# A minibinder for a Rap1a immunity protein domain

A phenylalanine on one of the target's helices lay at the centre of this site, with two helices of the starting design closed around its ring. The target was a Rap1a immunity protein domain-containing protein from Leisingera sp. ANG-M7, and the minibinder had 63 residues. Nothing was measured in the laboratory: every structure and every change in binding came from a model.

Target sequence: MIAAALITACSSAAHANNLTGNDLHRMCNQHEGSDLLNSACAFWVIGAWEGMKWGAASVLFVANEGGSAAQINQDVNLILGTCAPESATWEQQTDVFAKYLADHPETRHDSARSLLLASGREAFPCGGTN

Starting binder: DDDDDDDDDELIIIALQVGLADLIESGNPDYAKKFLKEFYKQKGKLSPRVRKALKSLLSSSSS

Modelled complex:
């Protein structure tokens, strides 16, 4: 049924290896001195954040028929539910994620991206009005 | 137990592949290339499998 589509989509089929919180917990927290695992953790985290932000921005751009870049960037944070300060480094956000995984073992079976979002929402809530 | 190193290599490769794709799609190919070059430099510790995957990723990340 979908065999031909799978062949042409295999270049993006890296999604077939959907990483879980258990996988990222191993890379970020259980590396036993392996700088390779720790570096791969950071790279994945940075890419996942940038990808999710770009995805939200793309939807907002279509929905708003173009809107200004500044408005879109503000709305991206609100859509994702996480408002990290501009000065928060990727190292800091990787550490936030690693801590979340350590603190929430009951969630580790879930998608790593879902847990990454949850970690940002916990650490950097967009709650100035609440 | 010792076969866990092959599982770690798999995780590293997948994380690098996914991260690279995300960074390219989000308009950050230069950042991804720099990171992967630094990753490649760190390690005489790289297994042949990871090293081969990194070389492939680095040629696909060129802009």
């Amino acid at each position: 049924m979908i065999a031909a589509a799978l062949i042409t989509a295999c270049s993006s089929a890296a999604h077939a290896n959907n990483l879980t919180g258990n996988d990222l917990h191993r890379m970020c927290n259980q590396h036993e001195g392996s700088d390779l695992l720790n570096s791969a953790c950071a790279f994945w985290v940075i890419g996942a954040w940038e990808g999710m932000k770009w995805g939200a921005a793309s939807v907002l751009f279509v929905a708003n028929e173009g809107g200004s870049a500044a408005q879109i960037n503000q709305d991206v944070n609100l859509i994702l539910g996480t408002c990290a300060p501009e000065s928060a480094t990727w190292e800091q956000q990787t550490d936030v994620f690693a801590k979340y995984l350590a603190d929430h073992p009951e969630t580790r079976h879930d998608s790593a991206r879902s847990l990454l979002l949850a970690s940002g929402r916990e650490a950097f809530p967009c709650g100035g009005t609440n | 137990d010792d076969d866990d190193d092959d599982d770690d290599d798999e995780l590293i490769i997948i994380a690098l592949q996914v991260g690279l794709a995300d960074l390219i799609e989000s308009g950050n190919p230069d950042y991804a290339k720099k990171f992967l070059k630094e990753f490649y430099k760190q390690k005489g510790k790289l297994s042949p499998r990871v090293r081969k995957a990194l070389k492939s990723l680095l040629s696909s990340s060129s802009s």

All replacements were in the binder, and each variant was built from and compared with the current lead, initially the starting design.

## Around target Glu50 and Trp44

The first variant combined p.Ser26Ala and p.Phe39Ile. Ser26 had rested against target Glu50 and Trp54, and Phe39 against target Leu36 and Ser39. The prediction was a better binder, which became the current lead. Ala26 kept both partners, Ile39 kept only target Ser39, and binder Asn28 gained a hydrogen bond to target Glu50. Alanine's preference for helices may have helped, though neither replacement was tested alone.

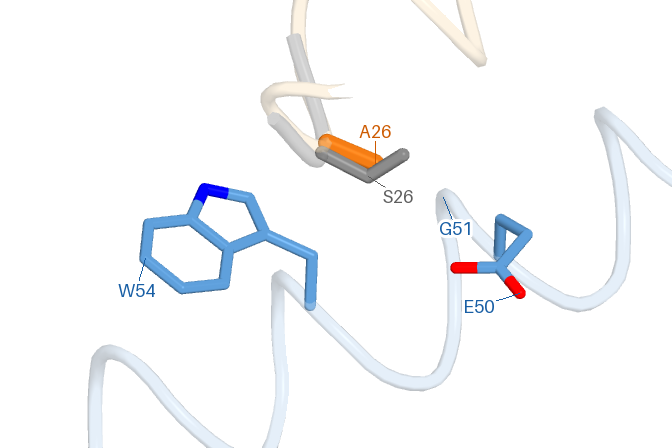
Position 26 in p.Ser26Ala beside target Glu50, Gly51 and Trp54, with the old side chain gray, the new one orange and target residues blue. In every panel, a dashed line is a polar contact in that particular model; a bond that most other predictions lack is treated as absent in the text.

Next, p.Ala26Gly removed the methyl group facing target Glu50 and Trp54, while p.Leu36Phe enlarged a residue touching the central ring, target Phe43. Predicted binding was far lower, and the model found no reliable arrangement of the complex. Glycine may have loosened the first helix, or phenylalanine crowded the second.

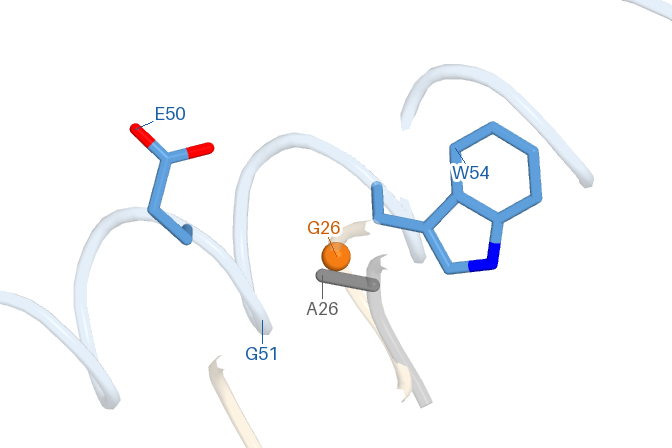
p.Ala26Gly with target Glu50, Gly51 and Trp54.

Three replacements came together in p.Asp8Asn, p.Val18Gln and p.Asn28Lys. Asp8 had formed a salt bridge with target Arg26 and touched target Leu37, Val18 had leaned on target Trp44, and Asn28 had bonded to target Glu50. Computed affinity improved, making this the current lead. Asn8 gave up the salt bridge, but Lys28 made one with target Glu50. Gln18 touched target Leu19 and hydrogen-bonded to target Trp44 and the backbone of target Asn17. The new polar pairings plausibly outweighed the lost one.

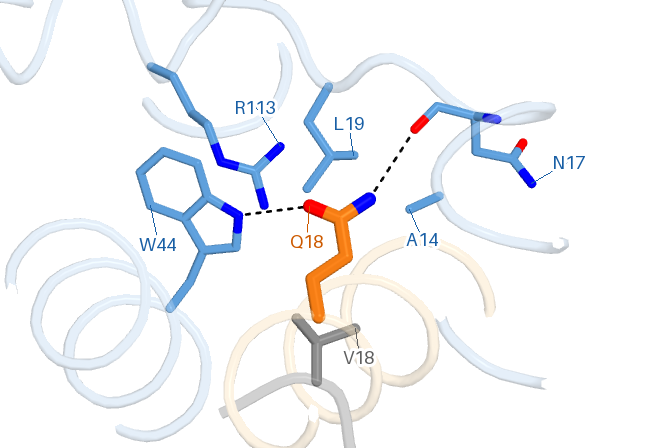
p.Val18Gln with target Ala14, Asn17, Leu19, Trp44 and Arg113.

With p.Gln17Lys and p.Gln18Ile, one residue had lacked a lasting target contact and the other had supplied those two hydrogen bonds. The modelled binder was probably no different from the current lead, which stayed. Lys17 found no partner, while Ile18 lay against target Asn17, Leu19 and Trp44, so nonpolar contact apparently could substitute for the bonds.

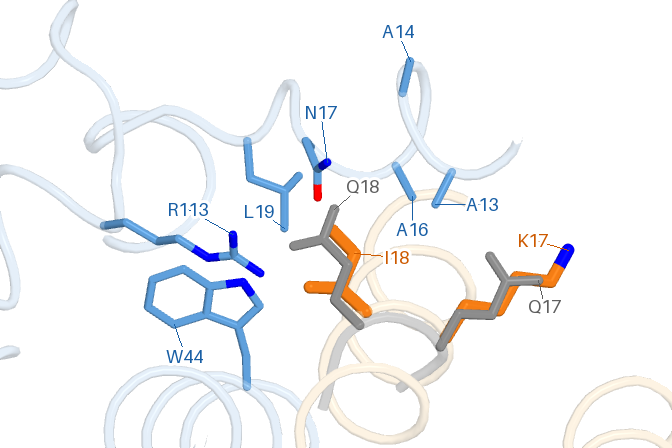
p.Gln18Ile and p.Gln17Lys with target Ala13, Ala14, Ala16, Asn17, Leu19, Trp44 and Arg113.

## The face bearing target Met27 and Phe43

The pair p.Ala15Trp and p.Leu36Trp changed an alanine set against target Met27 and Trp44 and the leucine on target Phe43. The model gave a much worse binder, with no dependable bound position. Either indole ring may have been too large for its space.

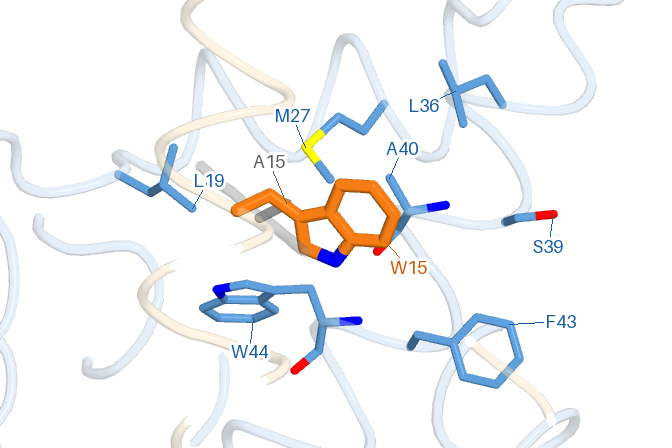
p.Ala15Trp with target Leu19, Met27, Leu36, Ser39, Ala40, Phe43 and Trp44.

Before p.Leu11His and p.Ala26Tyr, Leu11 had spanned target Asp23, Arg26 and Met27, and Ala26 had faced target Glu50 and Trp54. Expected binding fell steeply, and again the complex could not be placed with confidence. Histidine may have fitted the leucine's nonpolar seat poorly, or tyrosine may have needed more room than alanine left.

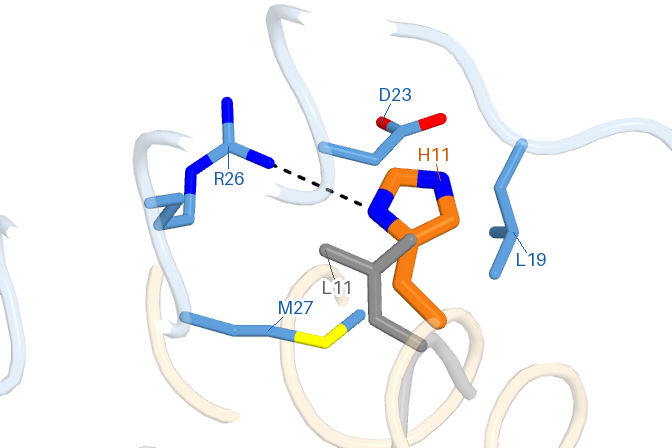
p.Leu11His with target Leu19, Asp23, Arg26 and Met27.

## Target Ile46, Asp35 and Trp54

Another variant carried p.Tyr31Phe, p.Lys45Glu and p.Leu57Arg. Tyr31 had touched target Ile46, Lys45 had made a salt bridge with target Asp35, and Leu57 had no regular partner. Predicted affinity was reduced. Phe31 kept its contact and Arg57 made none, but Glu45 only grazed target Leu36. Reversing the charge near an aspartate seemed the likeliest cost.

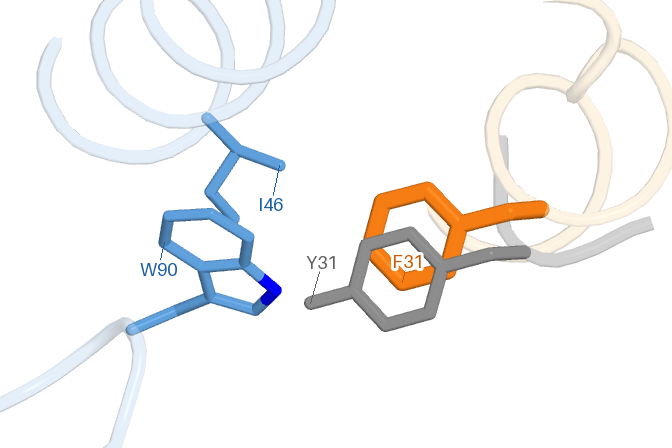
p.Tyr31Phe with target Ile46 and Trp90.

The reversions p.Ala26Ser and p.Lys28Asn affected the alanine on target Glu50 and Trp54 and the lysine paired with that glutamate. In the model, this variant bound about as well as the current lead, which was retained. Ser26 held both contacts, whereas Asn28 scarcely reached target Glu50. Neither the alanine nor the salt bridge therefore appeared essential.

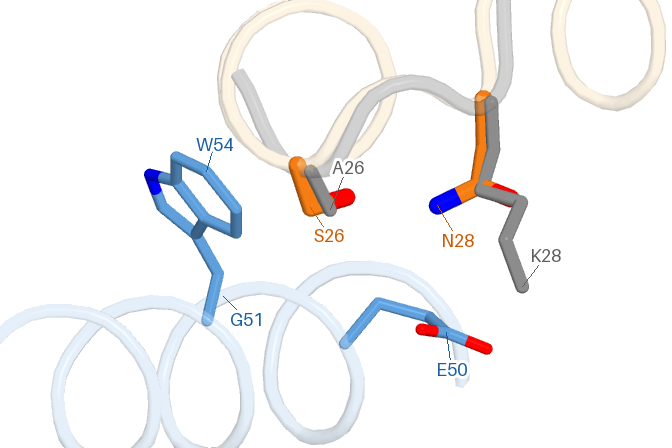
p.Ala26Ser and p.Lys28Asn with target Glu50, Gly51 and Trp54.

Among p.Ala21Val, p.Glu25Gly and p.Leu57Asn, only Glu25 had held a steady contact, lying on target Trp54 with a backbone hydrogen bond to it. The computed result was a far worse binder. Gly25 kept the bond but lost the side-chain contact, and binder Asn8 gained a bond to target Arg26. So modest a change hardly explained the drop; the binder's own helices may have been destabilized.

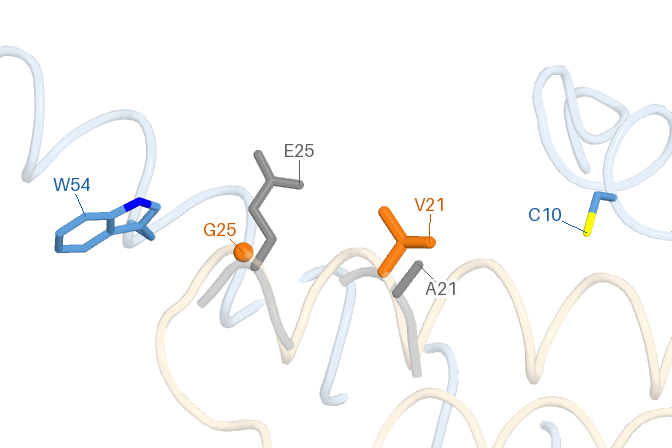
p.Glu25Gly and p.Ala21Val with target Cys10 and Trp54.

## Target Phe43 and the flanking aspartates

A further variant joined p.Gly19Val, p.Leu20Gly and p.Tyr31Met. Gly19 had just brushed target Phe43 and Gly47, Leu20 had pressed on target Phe43, and Tyr31 on target Ile46. Modelled binding was much lower. Val19 met target Phe43 and Trp44, Gly20 lost its contact, and Met31 hardly reached target Ile46. Binder Leu16 and Leu23 left the central ring as binder Glu38 and Ile39 met it, suggesting that the core had shifted into a poorer fit.

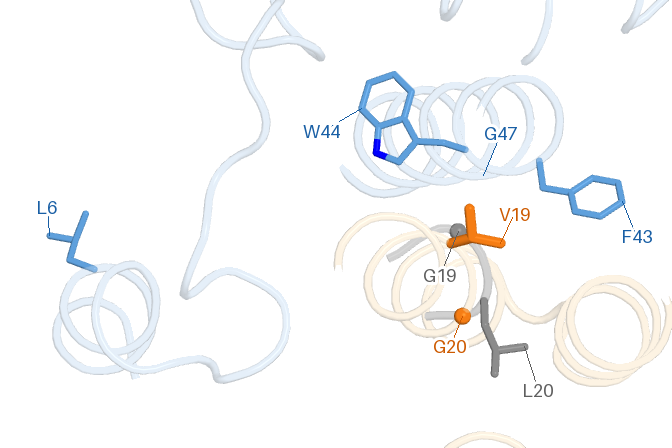
p.Gly19Val and p.Leu20Gly with target Leu6, Phe43, Trp44 and Gly47.

Then came p.Asp7Arg and p.Gln42Leu. Asp7 had barely met target Arg26, while Gln42 had touched target Asp35 and bonded to the backbone of target Leu36. Predicted affinity improved, and the variant became the current lead. Arg7 formed a salt bridge with target Asp23 and lay along target Arg26 despite their like charges, and binder Asn8 hydrogen-bonded to that target arginine. Leu42 rested on target Asp35 and Leu36. The charge pair, the nonpolar contact or both could have accounted for the gain.

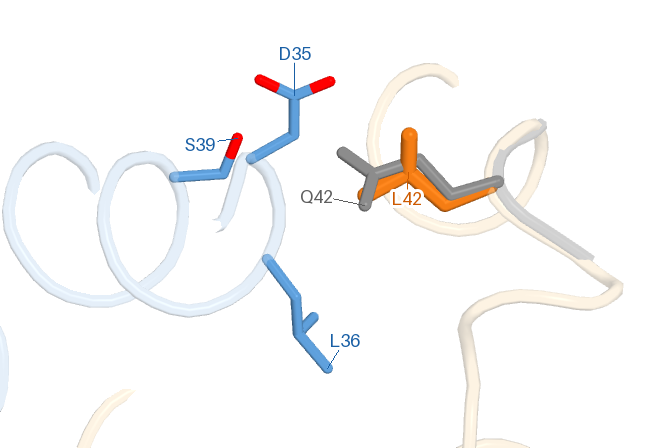
p.Gln42Leu with target Asp35, Leu36 and Ser39.

The same positions changed in p.Arg7Asn and p.Leu42Tyr, replacing the partners of target Asp23 and Arg26 and of target Asp35 and Leu36. This variant was expected to bind more weakly than the current lead. Asn7 lost the salt bridge and Tyr42 lost target Leu36, consistent with at least one of those contacts mattering.

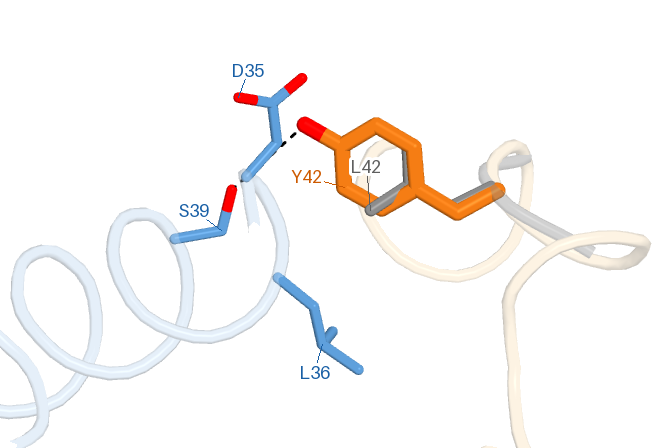
p.Leu42Tyr with target Asp35, Leu36 and Ser39.

## Along the binder's first helix

In p.Glu25Asn and p.Lys28Glu, the outgoing residues had touched target Trp54 and paired with target Glu50, respectively. The prediction was a worse binder. Asn25 made only a backbone hydrogen bond to the tryptophan, and Glu28 brought negative charge close to target Glu50. Since a neutral residue at 28 had been tolerated, repulsion was a reasonable suspect.

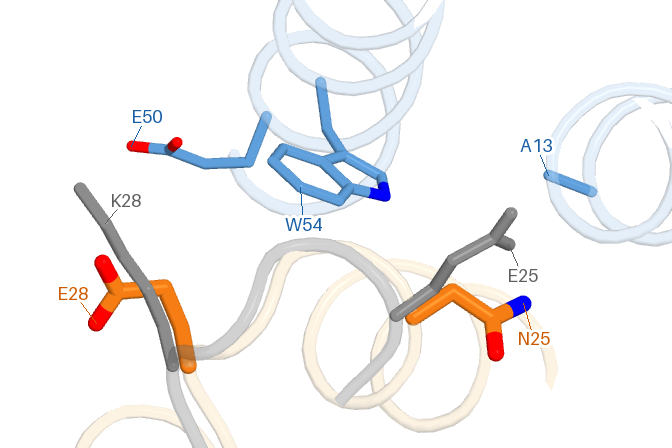
p.Glu25Asn and p.Lys28Glu with target Ala13, Glu50 and Trp54.

The pair p.Ile14Val and p.Leu36Tyr altered residues lying on target Leu19 and Phe43, respectively. Computed binding was far lower. Both contacts survived, but binder Leu16 left target Ala40, and binder Tyr31 and Phe35 reached target Trp90. All three aromatic residues tried at 36 had accompanied large losses, which pointed to crowding, although none was tested alone.

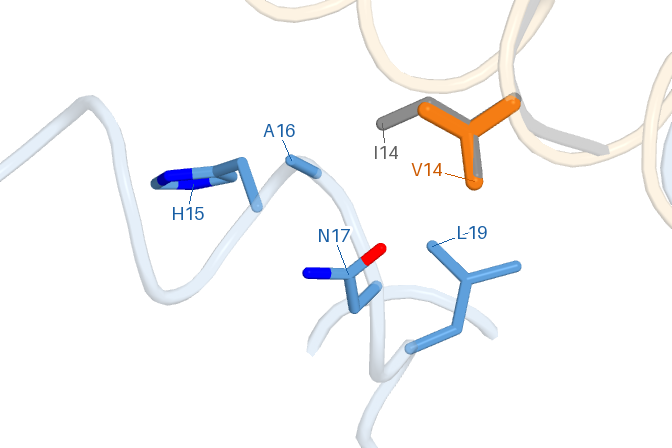
p.Ile14Val with target His15, Ala16, Asn17 and Leu19.

Ahead of p.Ala15Phe and p.Gln18Leu, Ala15 had touched target Met27 and Trp44, and Gln18 had bonded to target Asn17 and Trp44. Predicted affinity was greatly reduced. Phe15 additionally reached target Leu19, Leu24, Ala40 and Cys41, Leu18 lay on target Leu19 and Trp44, and binder Leu11 lost target Arg26. Because isoleucine had been tolerated at 18, the ring was the likelier problem: its extra contacts may have reflected wedging rather than fit.

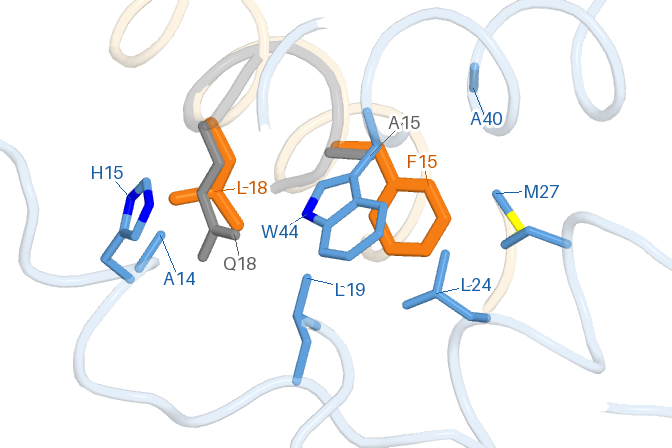
p.Ala15Phe and p.Gln18Leu with target Ala14, His15, Leu19, Leu24, Met27, Ala40 and Trp44.

The replacements p.Leu11Tyr, p.Glu25Tyr and p.Tyr31Leu changed the residues covering, in turn, the target's Asp23, Arg26 and Met27 patch, its Trp54 and its Ile46. The modelled binder was probably far weaker than the current lead. Tyr25 spread over target Gly51, Trp54 and Gly55, but Tyr11 lost target Asp23 and Leu31 barely reached target Ile46. Binder Arg7 and Asn8 also shed contacts, as though the ring at 11 had displaced that end of the helix.

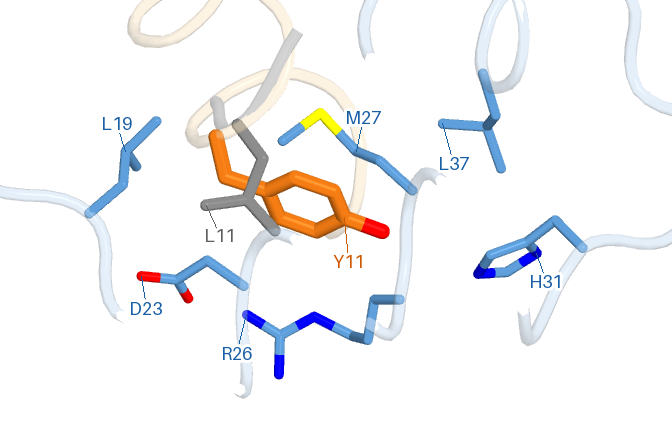
p.Leu11Tyr with target Leu19, Asp23, Arg26, Met27, His31 and Leu37.

## The whole interface

The best design carried p.Asp7Arg, p.Asp8Asn, p.Val18Gln, p.Ser26Ala, p.Asn28Lys, p.Phe39Ile and p.Gln42Leu. It was predicted to bind far better than the start, with a confidently modelled interface.

Final binder: DDDDDDRNDELIIIALQQGLADLIEAGKPDYAKKFLKEIYKLKGKLSPRVRKALKSLLSSSSS

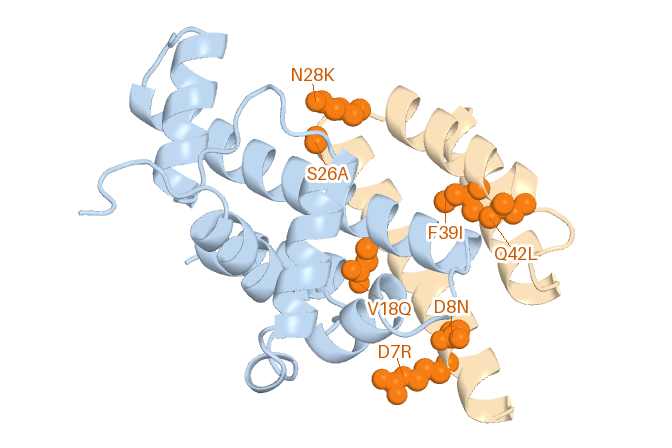
The final complex, with the target pale blue, the binder pale orange and side chains that differ from the start as orange spheres.

The predictions favored a close-fitting nonpolar core: binder Leu16, Leu20, Leu23, Ala32, Phe35 and Leu36 around target Phe43, with binder Leu11 and Ala15 on target Met27 and binder Tyr31 on target Ile46. Binder position 26 suited alanine or serine, and position 18 glutamine or isoleucine. At the edges, the models favored binder Arg7 opposite target Asp23, binder Lys45 opposite target Asp35, binder Leu42 on target Leu36 and binder Glu25 on target Trp54.

Because replacements always came in groups, the cautions remained inferences. The predictions argued against aromatic rings at binder positions 11, 15, 26 and 36, glycine at the helical positions 20, 25 and 26, and acidic residues at 28 and 45, near the target's own carboxylates.